Binding an acidic helical surface on a CsbD family protein

A surface that mixes glutamates with small hydrophobic side chains poses a chemical problem: a binder must cover the nonpolar groups while compensating any carboxylate it takes out of water. The site here, on a CsbD family protein from Betaproteobacteria, is such a surface, and the binder is an antibody Fv.

Target sequence: MNWDIVEGNWEQFKGKVKGQWRSLTEEHLVVIAGKRVELAGIIQETYGTTREEAEAQIRRFEDRNKDYRP

Starting Fv: VH: QVQLKESGPGLVAPSQSLSITCTVSGFSLTIYNVNWVRQPPEKGLEWLGMISSGGSTYYNSALKSRLSITKDNSKSQVFLKMNSLQTDDTARYYCAMATYYNTIRYWGQGTLVTVSA VL: NIMMTQSPSSLAVSAGEKVTMSCKSSQSVQRSGSLLNFLAWYQQKPGQSPKLLIYWGLVRYSGVPDRFTGSGSGTDFTLTINSVQTEDLAVYYCHQSYSGSTFGGGTKLEIK

Structure prediction before any mutation:
């Protein structure tokens, strides 16, 4: 999964992120703006996880979406 | 339920040290940061410092030489020590839970510390 | 250290009026290359501990009424209360967490 492609297509892709992390609001999605590093920090902020667990959740999400094309 | 409770001495003589214990429940000290904030009577909030989930400490630069923050993750306790108290250190002292980006979400009720000769 | 300046120091309005208050930082609290501003707003009612209203400059905390909105970026931030209610009597503090942590001096809101 290529986060540069995700960033460039964020309005189309952000629904998948909200589907995976259902506590995220539209305001959170604005701040994430398709950037992996922001997603990791916002998962920690919102879900109260360690960085390691947030990264693990993102890796599983990346695997489920490895074939994403705009 | 997230709770934080400060326990301190109430009254301290000038030039003595202050020790306050923050006992927390409903969250893990290995995930969340804890901040210390004080408020003199009828005045604003002043950040003292914080201890991160990983144990790193950060202090208000104006007060750093007098402060020490430590914690015991297994006892769910965070400790503030402040040396060389003067009367203008009279304040309500809060401990507060903060998230990864240090957004403070939950505050204790605070404990009043009066420094009086 | 980043200094935080709030204005006005106090104001009084009638219920139902719109209120705007300012918070300015001596340095940017926005992370370079990001929309994330490390700025929060807290409400402290008389005799109570502070409560979180807004974080990252614009995100409303859970349970906070929509009449509270945050805006601004970088060094200039605004808290707006669209239609002030009597229960909004409080001191409002801004707070930066970009470099260390600093509170502003507060804005006291009174209801006429």
């Amino acid at each position: 999964m290529n986060w540069d492609i995700v960033e460039g297509n964020w309005e189309q892709f952000k629904g998948k992120v909200k589907g995976q992390w259902r506590s995220l609001t539209e305001e959170h999605l604005v701040v994430i703006a398709g950037k992996r590093v922001e997603l990791a920090g916002i998962i920690q902020e919102t879900y109260g996880t360690t960085r390691e667990e947030a990264e693990a959740q993102i890796r599983r999400f990346e695997d489920r979406n490895k074939d994403y094309r705009p | 339920q997230v709770q934080l409770k400060e326990s301190g001495p109430g009254l301290v003589a000038p030039s003595q040290s202050l020790s306050i214990t923050c006992t927390v429940s409903g969250f893990s000290l290995t995930i969340y940061n804890v901040n210390w904030v004080r408020q003199p009577p009828e005045k604003g909030l002043e950040w003292l410092g914080m201890i991160s989930s990983g144990g790193s400490t950060y202090y208000n630069s104006a007060l750093k030489s007098r402060l020490s923050i430590t914690k015991d993750n297994s006892k769910s306790q965070v400790f503030l020590k402040m040396n060389s108290l003067q009367t203008d250190d009279t304040a309500r002292y809060y401990c507060a839970m903060a998230t990864y980006y240090n957004t403070i979400r939950y505050w204790g009720q605070g404990t009043l510390v009066t420094v009086s000769a | 250290n980043i200094m935080m300046t709030q204005s006005p120091s106090s104001l009084a309005v009638s219920a139902g009026e719109k209120v705007t208050m300012s918070c300015k930082s001596s340095q940017s609290v926005q992370r370079s290359g990001s929309l994330l501003n490390f700025l929060a707003w807290y409400q402290q009612k008389p005799g109570q501990s502070p409560k979180l209203l807004i974080y990252w400059g614009l995100v409303r905390y859970s349970g906070v009424p929509d009449r509270f909105t945050g805006s601004g970026s970088g060094t200039d931030f605004t808290l707006t209360i669209n239609s002030v209610q009597t229960e909004d009597l409080a001191v409002y503090y801004c707070h930066q967490s970009y470099s260390g942590s600093t509170f502003g001096g507060g804005t006291k809101l009174e209801i006429k």

Structures and outcomes alike are computed rather than measured, with each change in binding reflecting how a model rates the predicted interface. Numbering is sequential along each chain and follows no antibody scheme.

At the start, the third heavy-chain loop (CDR-H3) gathers around target E45. The first and second light-chain loops (CDR-L1 and CDR-L2) cover target V30, V31 and I42 and make polar contacts with target E38 and E27.

1. Predicted binding after light-chain G33P is worse than that of the starting design. The glycine only grazes target K35, and the variant cannot be placed reliably, so contacts do not explain the loss. Proline may restrict a backbone that needs glycine's freedom.

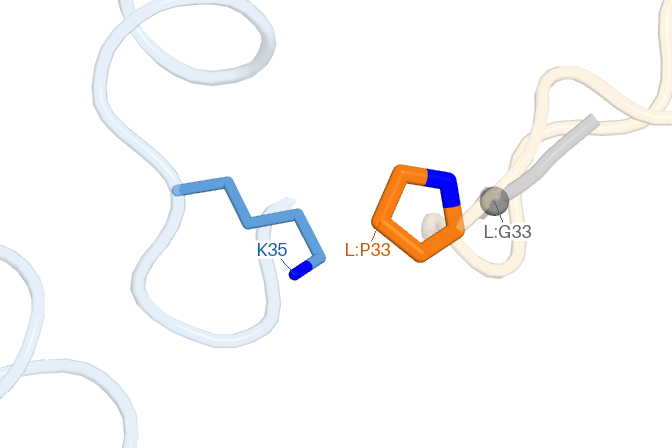
Light-chain G33P beside target K35, with the old side chain gray, the new one orange and target residues blue. Dashes in these pictures mark polar contacts in a single prediction; the text follows the consensus of the predictions, so the two can differ.

2. Taken together, heavy-chain Y100D/R105E appear to disfavor modelled binding strongly. Y100 rests against target G41 and Q44 and hydrogen-bonds to target R51 and E45, while R105 bonds to the E45 backbone. No dependable pose emerges for the variant. Adding carboxylates near a target glutamate plausibly causes repulsion, though neither mutation is tested alone.

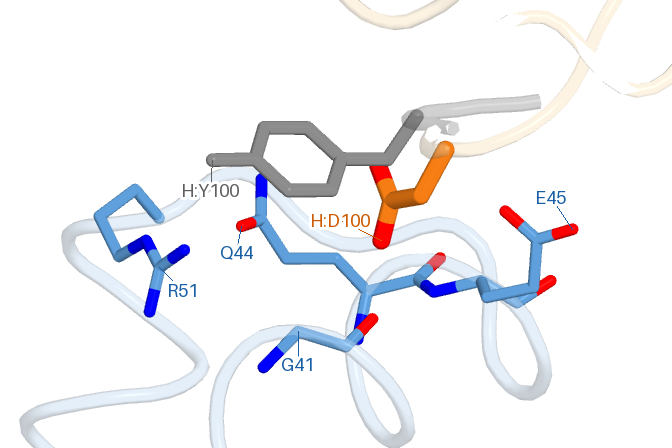
Heavy-chain Y100D, laid onto the earlier pose, near target G41, Q44, E45 and R51.

3. With the starting design as the baseline, heavy-chain Y100H plus light-chain S32P raises predicted affinity. Histidine stays against target Q44 but gives up the tyrosine's contacts with target G41 and R51. Light-chain position 32 has no stable target contact before or after, so any effect there may come through loop shape. The contacts do not explain the gain, and both mutations pass into the current lead.

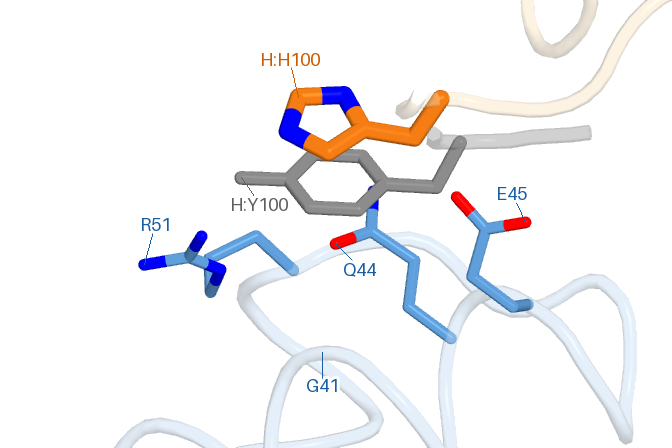
Heavy-chain Y100H with target G41, Q44, E45 and R51.

4. Computed binding with heavy-chain Y101W improves. In the current lead, the tyrosine lies against target G41. Tryptophan keeps that contact, reaches target I42 and E45, and makes a backbone hydrogen bond to E45. Glycine leaves a helix surface open, and the broader indole ring probably covers it more fully. The mutation is kept.

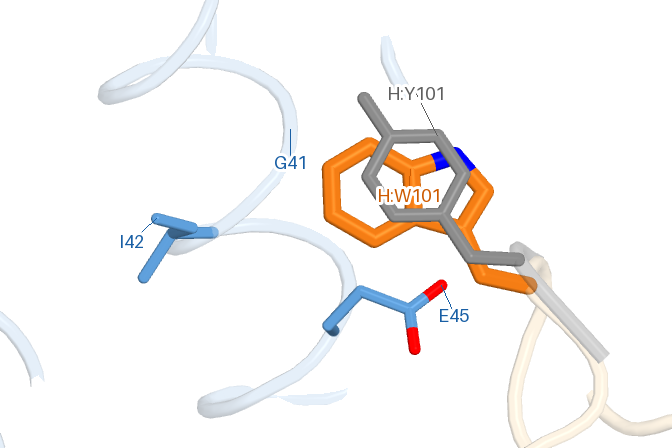
Heavy-chain Y101W with target G41, I42 and E45.

5. With light-chain R31D/W56M/R60Q in place, the Fv is expected to bind far worse. R31 and R60 form salt bridges with target E38 and E27, respectively, and W56 covers target V31, I42 and E45. The variant has no trustworthy pose. Lost charge pairing is a likely cause, but it cannot be separated from the change in packing.

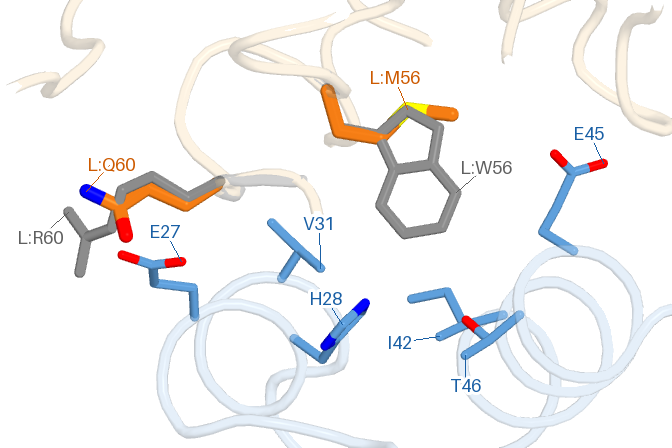
Light-chain W56M/R60Q, laid onto the earlier pose, near target E27, V31, I42 and E45.

6. The predicted verdict on light-chain S34D/L35Y is much weaker binding. S34 hydrogen-bonds to target E38, and L35 brushes target V30, V31 and A33. Where the replacements sit is uncertain. Aspartate would face a like charge, and tyrosine may be too bulky for this position.

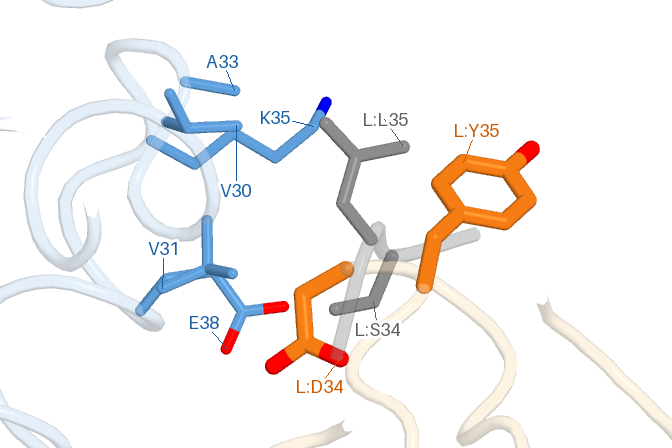
Light-chain S34D/L35Y, laid onto the earlier pose, near target V30, V31, A33 and E38.

7. Modelled binding after light-chain L36W/W56L/L58I is better than that of the current lead. All three positions keep touching target V31. Position 36 trades target E38 for G41 and I42, position 56 releases target I42 and E45, and position 58 shifts from target E27 to V30. Heavy-chain T103 also regains a hydrogen bond to E45. Relocating the large ring may fit the hydrophobic patch better, and the mutations are carried forward as a set.

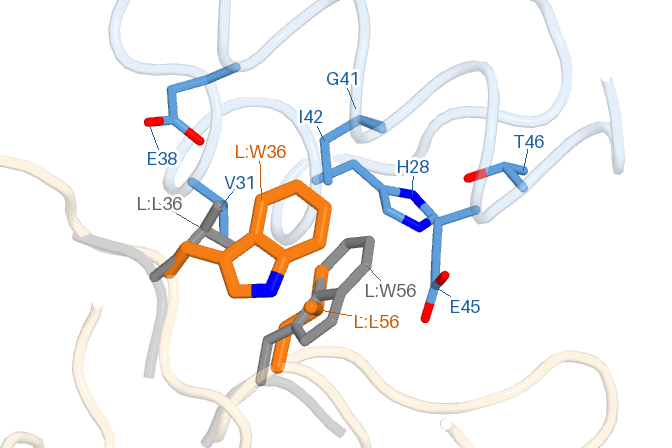
Light-chain L36W/W56L with target V31, E38, G41, I42 and E45.

8. As a pair, heavy-chain I31L and light-chain L35P appear to disfavor predicted binding sharply. I31 scarcely reaches target G48, whereas L35 sits against target V30. The variant yields no reliable placement. Proline could remove that packing and distort CDR-L1, although the heavy-chain mutation may contribute.

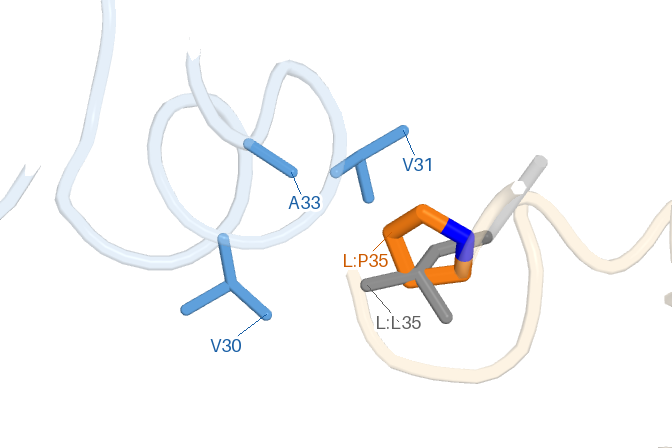
Light-chain L35P with target V30, V31 and A33.

9. Relative to the current lead, heavy-chain R105Y lowers computed affinity. Tyrosine keeps the hydrogen bond to the backbone of target E45 and adds further bonding and packing with that residue. The richer contacts do not account for the decline. One inference is that arginine's positive charge matters more beside this acidic surface.

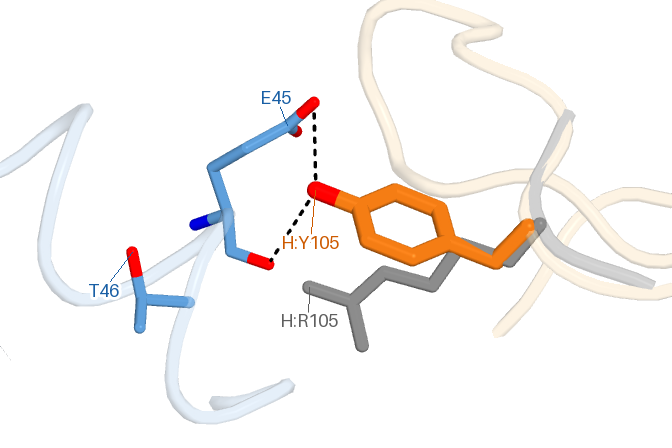
Heavy-chain R105Y with target E45 and T46.

10. Predicted binding with heavy-chain T99N holds. Asparagine hydrogen-bonds to target E45 as threonine does, but loses the packing against it. Nearby, heavy-chain R105 gains a salt bridge to E45 while heavy-chain T103 loses its bond. These shifts may cancel, and the current lead retains T99.

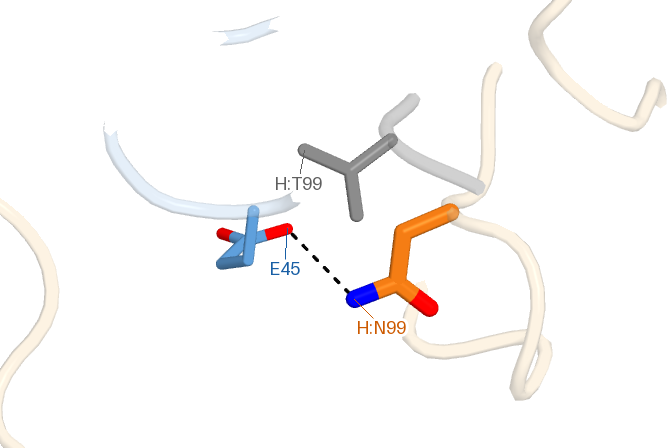
Heavy-chain T99N with target E45.

11. Carrying heavy-chain T99S and light-chain G33R/Y55F, the Fv is expected to bind worse. Serine keeps the bond to target E45 without threonine's packing, and arginine, like glycine, only skims target K35. At framework position 55, phenylalanine loses the hydrogen bond to target H28 and most contact with E45. The missing hydroxyl is a reasonable suspect, though it is not isolated.

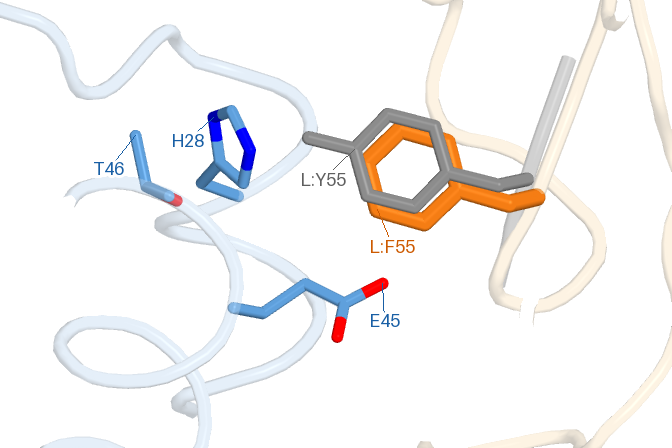
Light-chain Y55F with target H28, E45 and T46.

12. For heavy-chain W101F/T103S with light-chain I58G, the computed verdict is much weaker binding. In the current lead, W101 covers target G41, Q44 and E45, T103 bonds to E45, and I58 meets target V30 and V31. No convincing pose is found. Every replacement is smaller, so both chains probably lose contact surface.

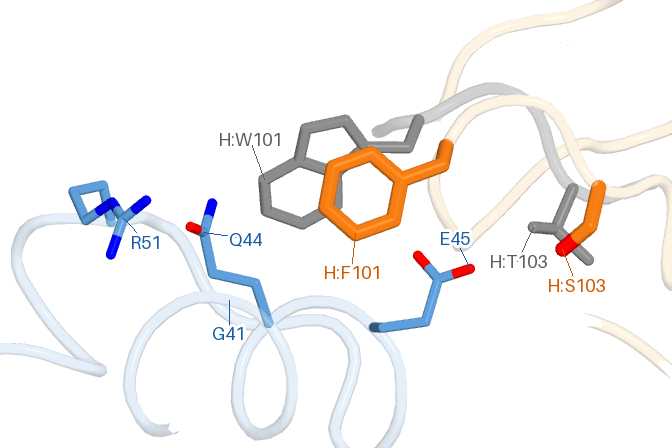
Heavy-chain W101F/T103S, laid onto the earlier pose, near target G41, Q44 and E45.

13. Predicted binding after light-chain S34Y is far worse than that of the current lead. Tyrosine preserves serine's hydrogen bond to target E38 and adds packing against target K35 and E38, while heavy-chain W101 loses contact with target Q44. These changes do not explain so large a drop. The ring may be costly to accommodate where serine fits easily.

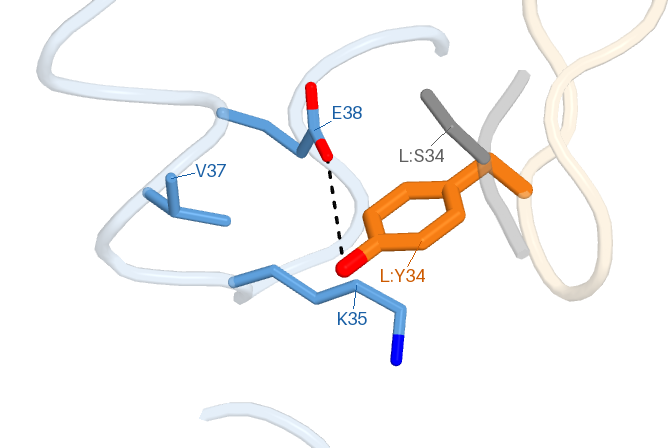
Light-chain S34Y with target K35, V37 and E38.

14. Taken together, light-chain W36I/L56W appear to disfavor modelled binding. Isoleucine keeps target V31 and I42 but misses G41, and the restored W56 again reaches target I42 and E45. Heavy-chain T103 loses its bond to E45. Read alongside variant 7, this suggests that tryptophan serves better at light-chain position 36 than at 56.

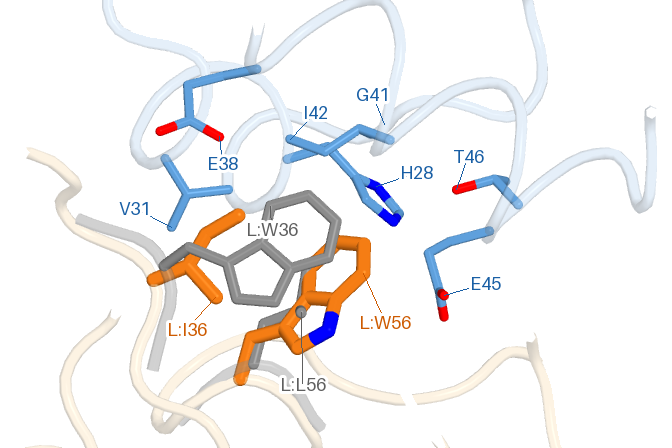
Light-chain W36I/L56W with target V31, G41, I42 and E45.

15. Against the current lead, light-chain L56T greatly lowers predicted affinity. Leucine presses on target V31, which threonine hardly reaches. A shorter, more polar side chain probably leaves the valine poorly covered. Because this mutation comes alone, the loss can be assigned to position 56.

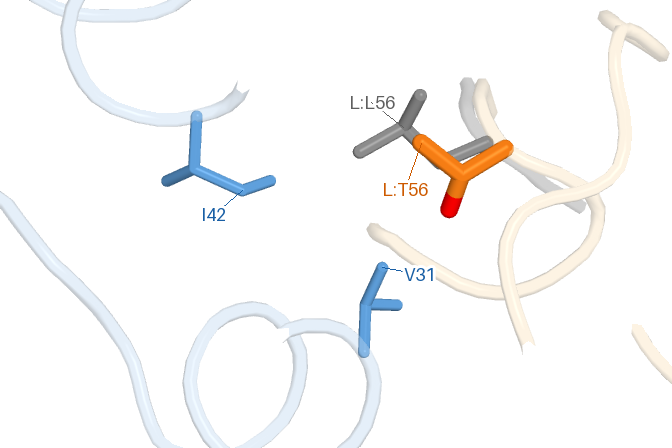
Light-chain L56T with target V31 and I42.

16. Computed binding with light-chain S34T/I58A worsens greatly. S34 bonds to target E38 and I58 covers target V30 and V31, but the variant's placement is too uncertain to give new contacts. Threonine's extra methyl may crowd the hydrogen bond, alanine may fall short of the valines, or both.

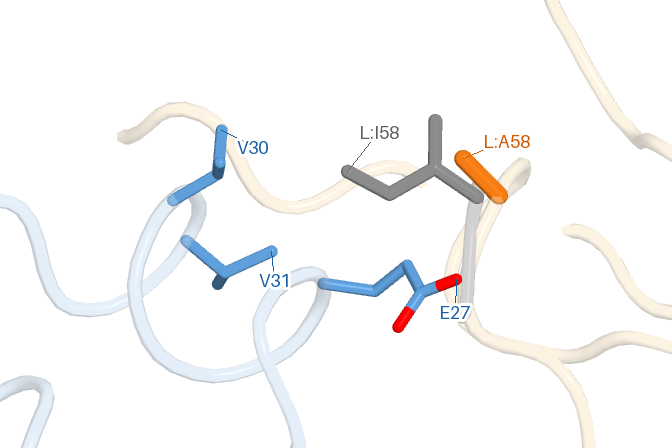
Light-chain I58A with target E27, V30 and V31.

17. With light-chain G33V/Y55L/I58L in place, the Fv is expected to bind far worse. Position 33 remains at the fringe of target K35. L55 loses tyrosine's bond to target H28 and most contact with target E45, while L58 exchanges target V30 for E27. As in variant 11, G33 and Y55 change together, so their contributions remain entangled.

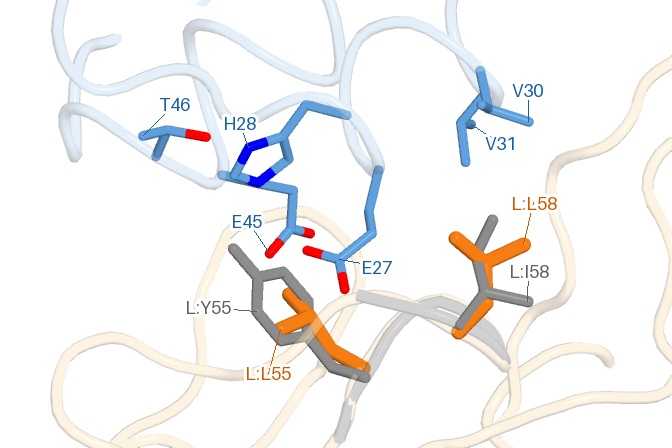
Light-chain Y55L/I58L with target E27, H28, V30, V31 and E45.

The best design overall is variant 7, which carries heavy-chain Y100H/Y101W and light-chain S32P/L36W/W56L/L58I. Its predicted binding is far better than that of the start, with moderate confidence in the modelled interface.

Final Fv: VH: QVQLKESGPGLVAPSQSLSITCTVSGFSLTIYNVNWVRQPPEKGLEWLGMISSGGSTYYNSALKSRLSITKDNSKSQVFLKMNSLQTDDTARYYCAMATHWNTIRYWGQGTLVTVSA VL: NIMMTQSPSSLAVSAGEKVTMSCKSSQSVQRPGSLWNFLAWYQQKPGQSPKLLIYLGIVRYSGVPDRFTGSGSGTDFTLTINSVQTEDLAVYYCHQSYSGSTFGGGTKLEIK

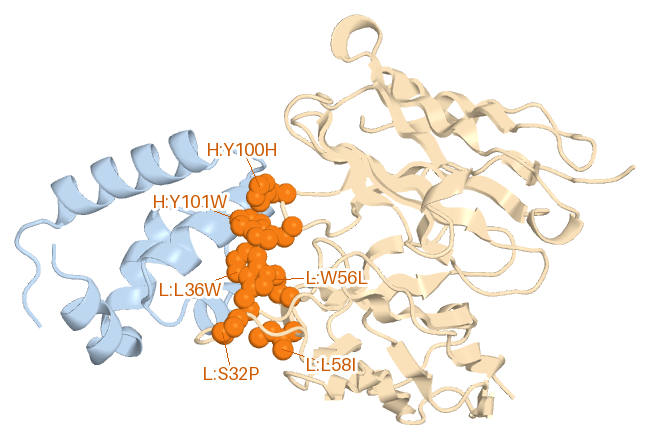
The final complex, with the target pale blue, the binder pale orange and side chains that differ from the start shown as orange spheres.

The predictions favor a hydrophobic cover over target V30, V31, G41 and I42. Tryptophans at heavy-chain 101 and light-chain 36 supply broad rings around target G41, while light-chain L35, L56 and I58 meet the valines with aliphatic side chains. Single mutations give the firmest support to heavy-chain W101 and light-chain L56.

Around that patch, the predictions favor hydrogen-bond donors and positive charge. Target E45 is met by heavy-chain T99, T103 and R105, with asparagine tolerated at 99. Target E38 pairs with light-chain R31 and the small S34, target E27 with light-chain R60, and target H28 with light-chain Y55.

The clearest things to avoid are a bulky ring at light-chain 34, a short polar residue at light-chain 56, proline at light-chain 33 and tyrosine in place of heavy-chain R105. Combined mutations also argue against placing acids near the target's glutamates, shrinking light-chain I58 or replacing light-chain L35 or Y55. Added contacts alone are a poor guide here, since predicted binding seems to depend on matching size and charge at each position.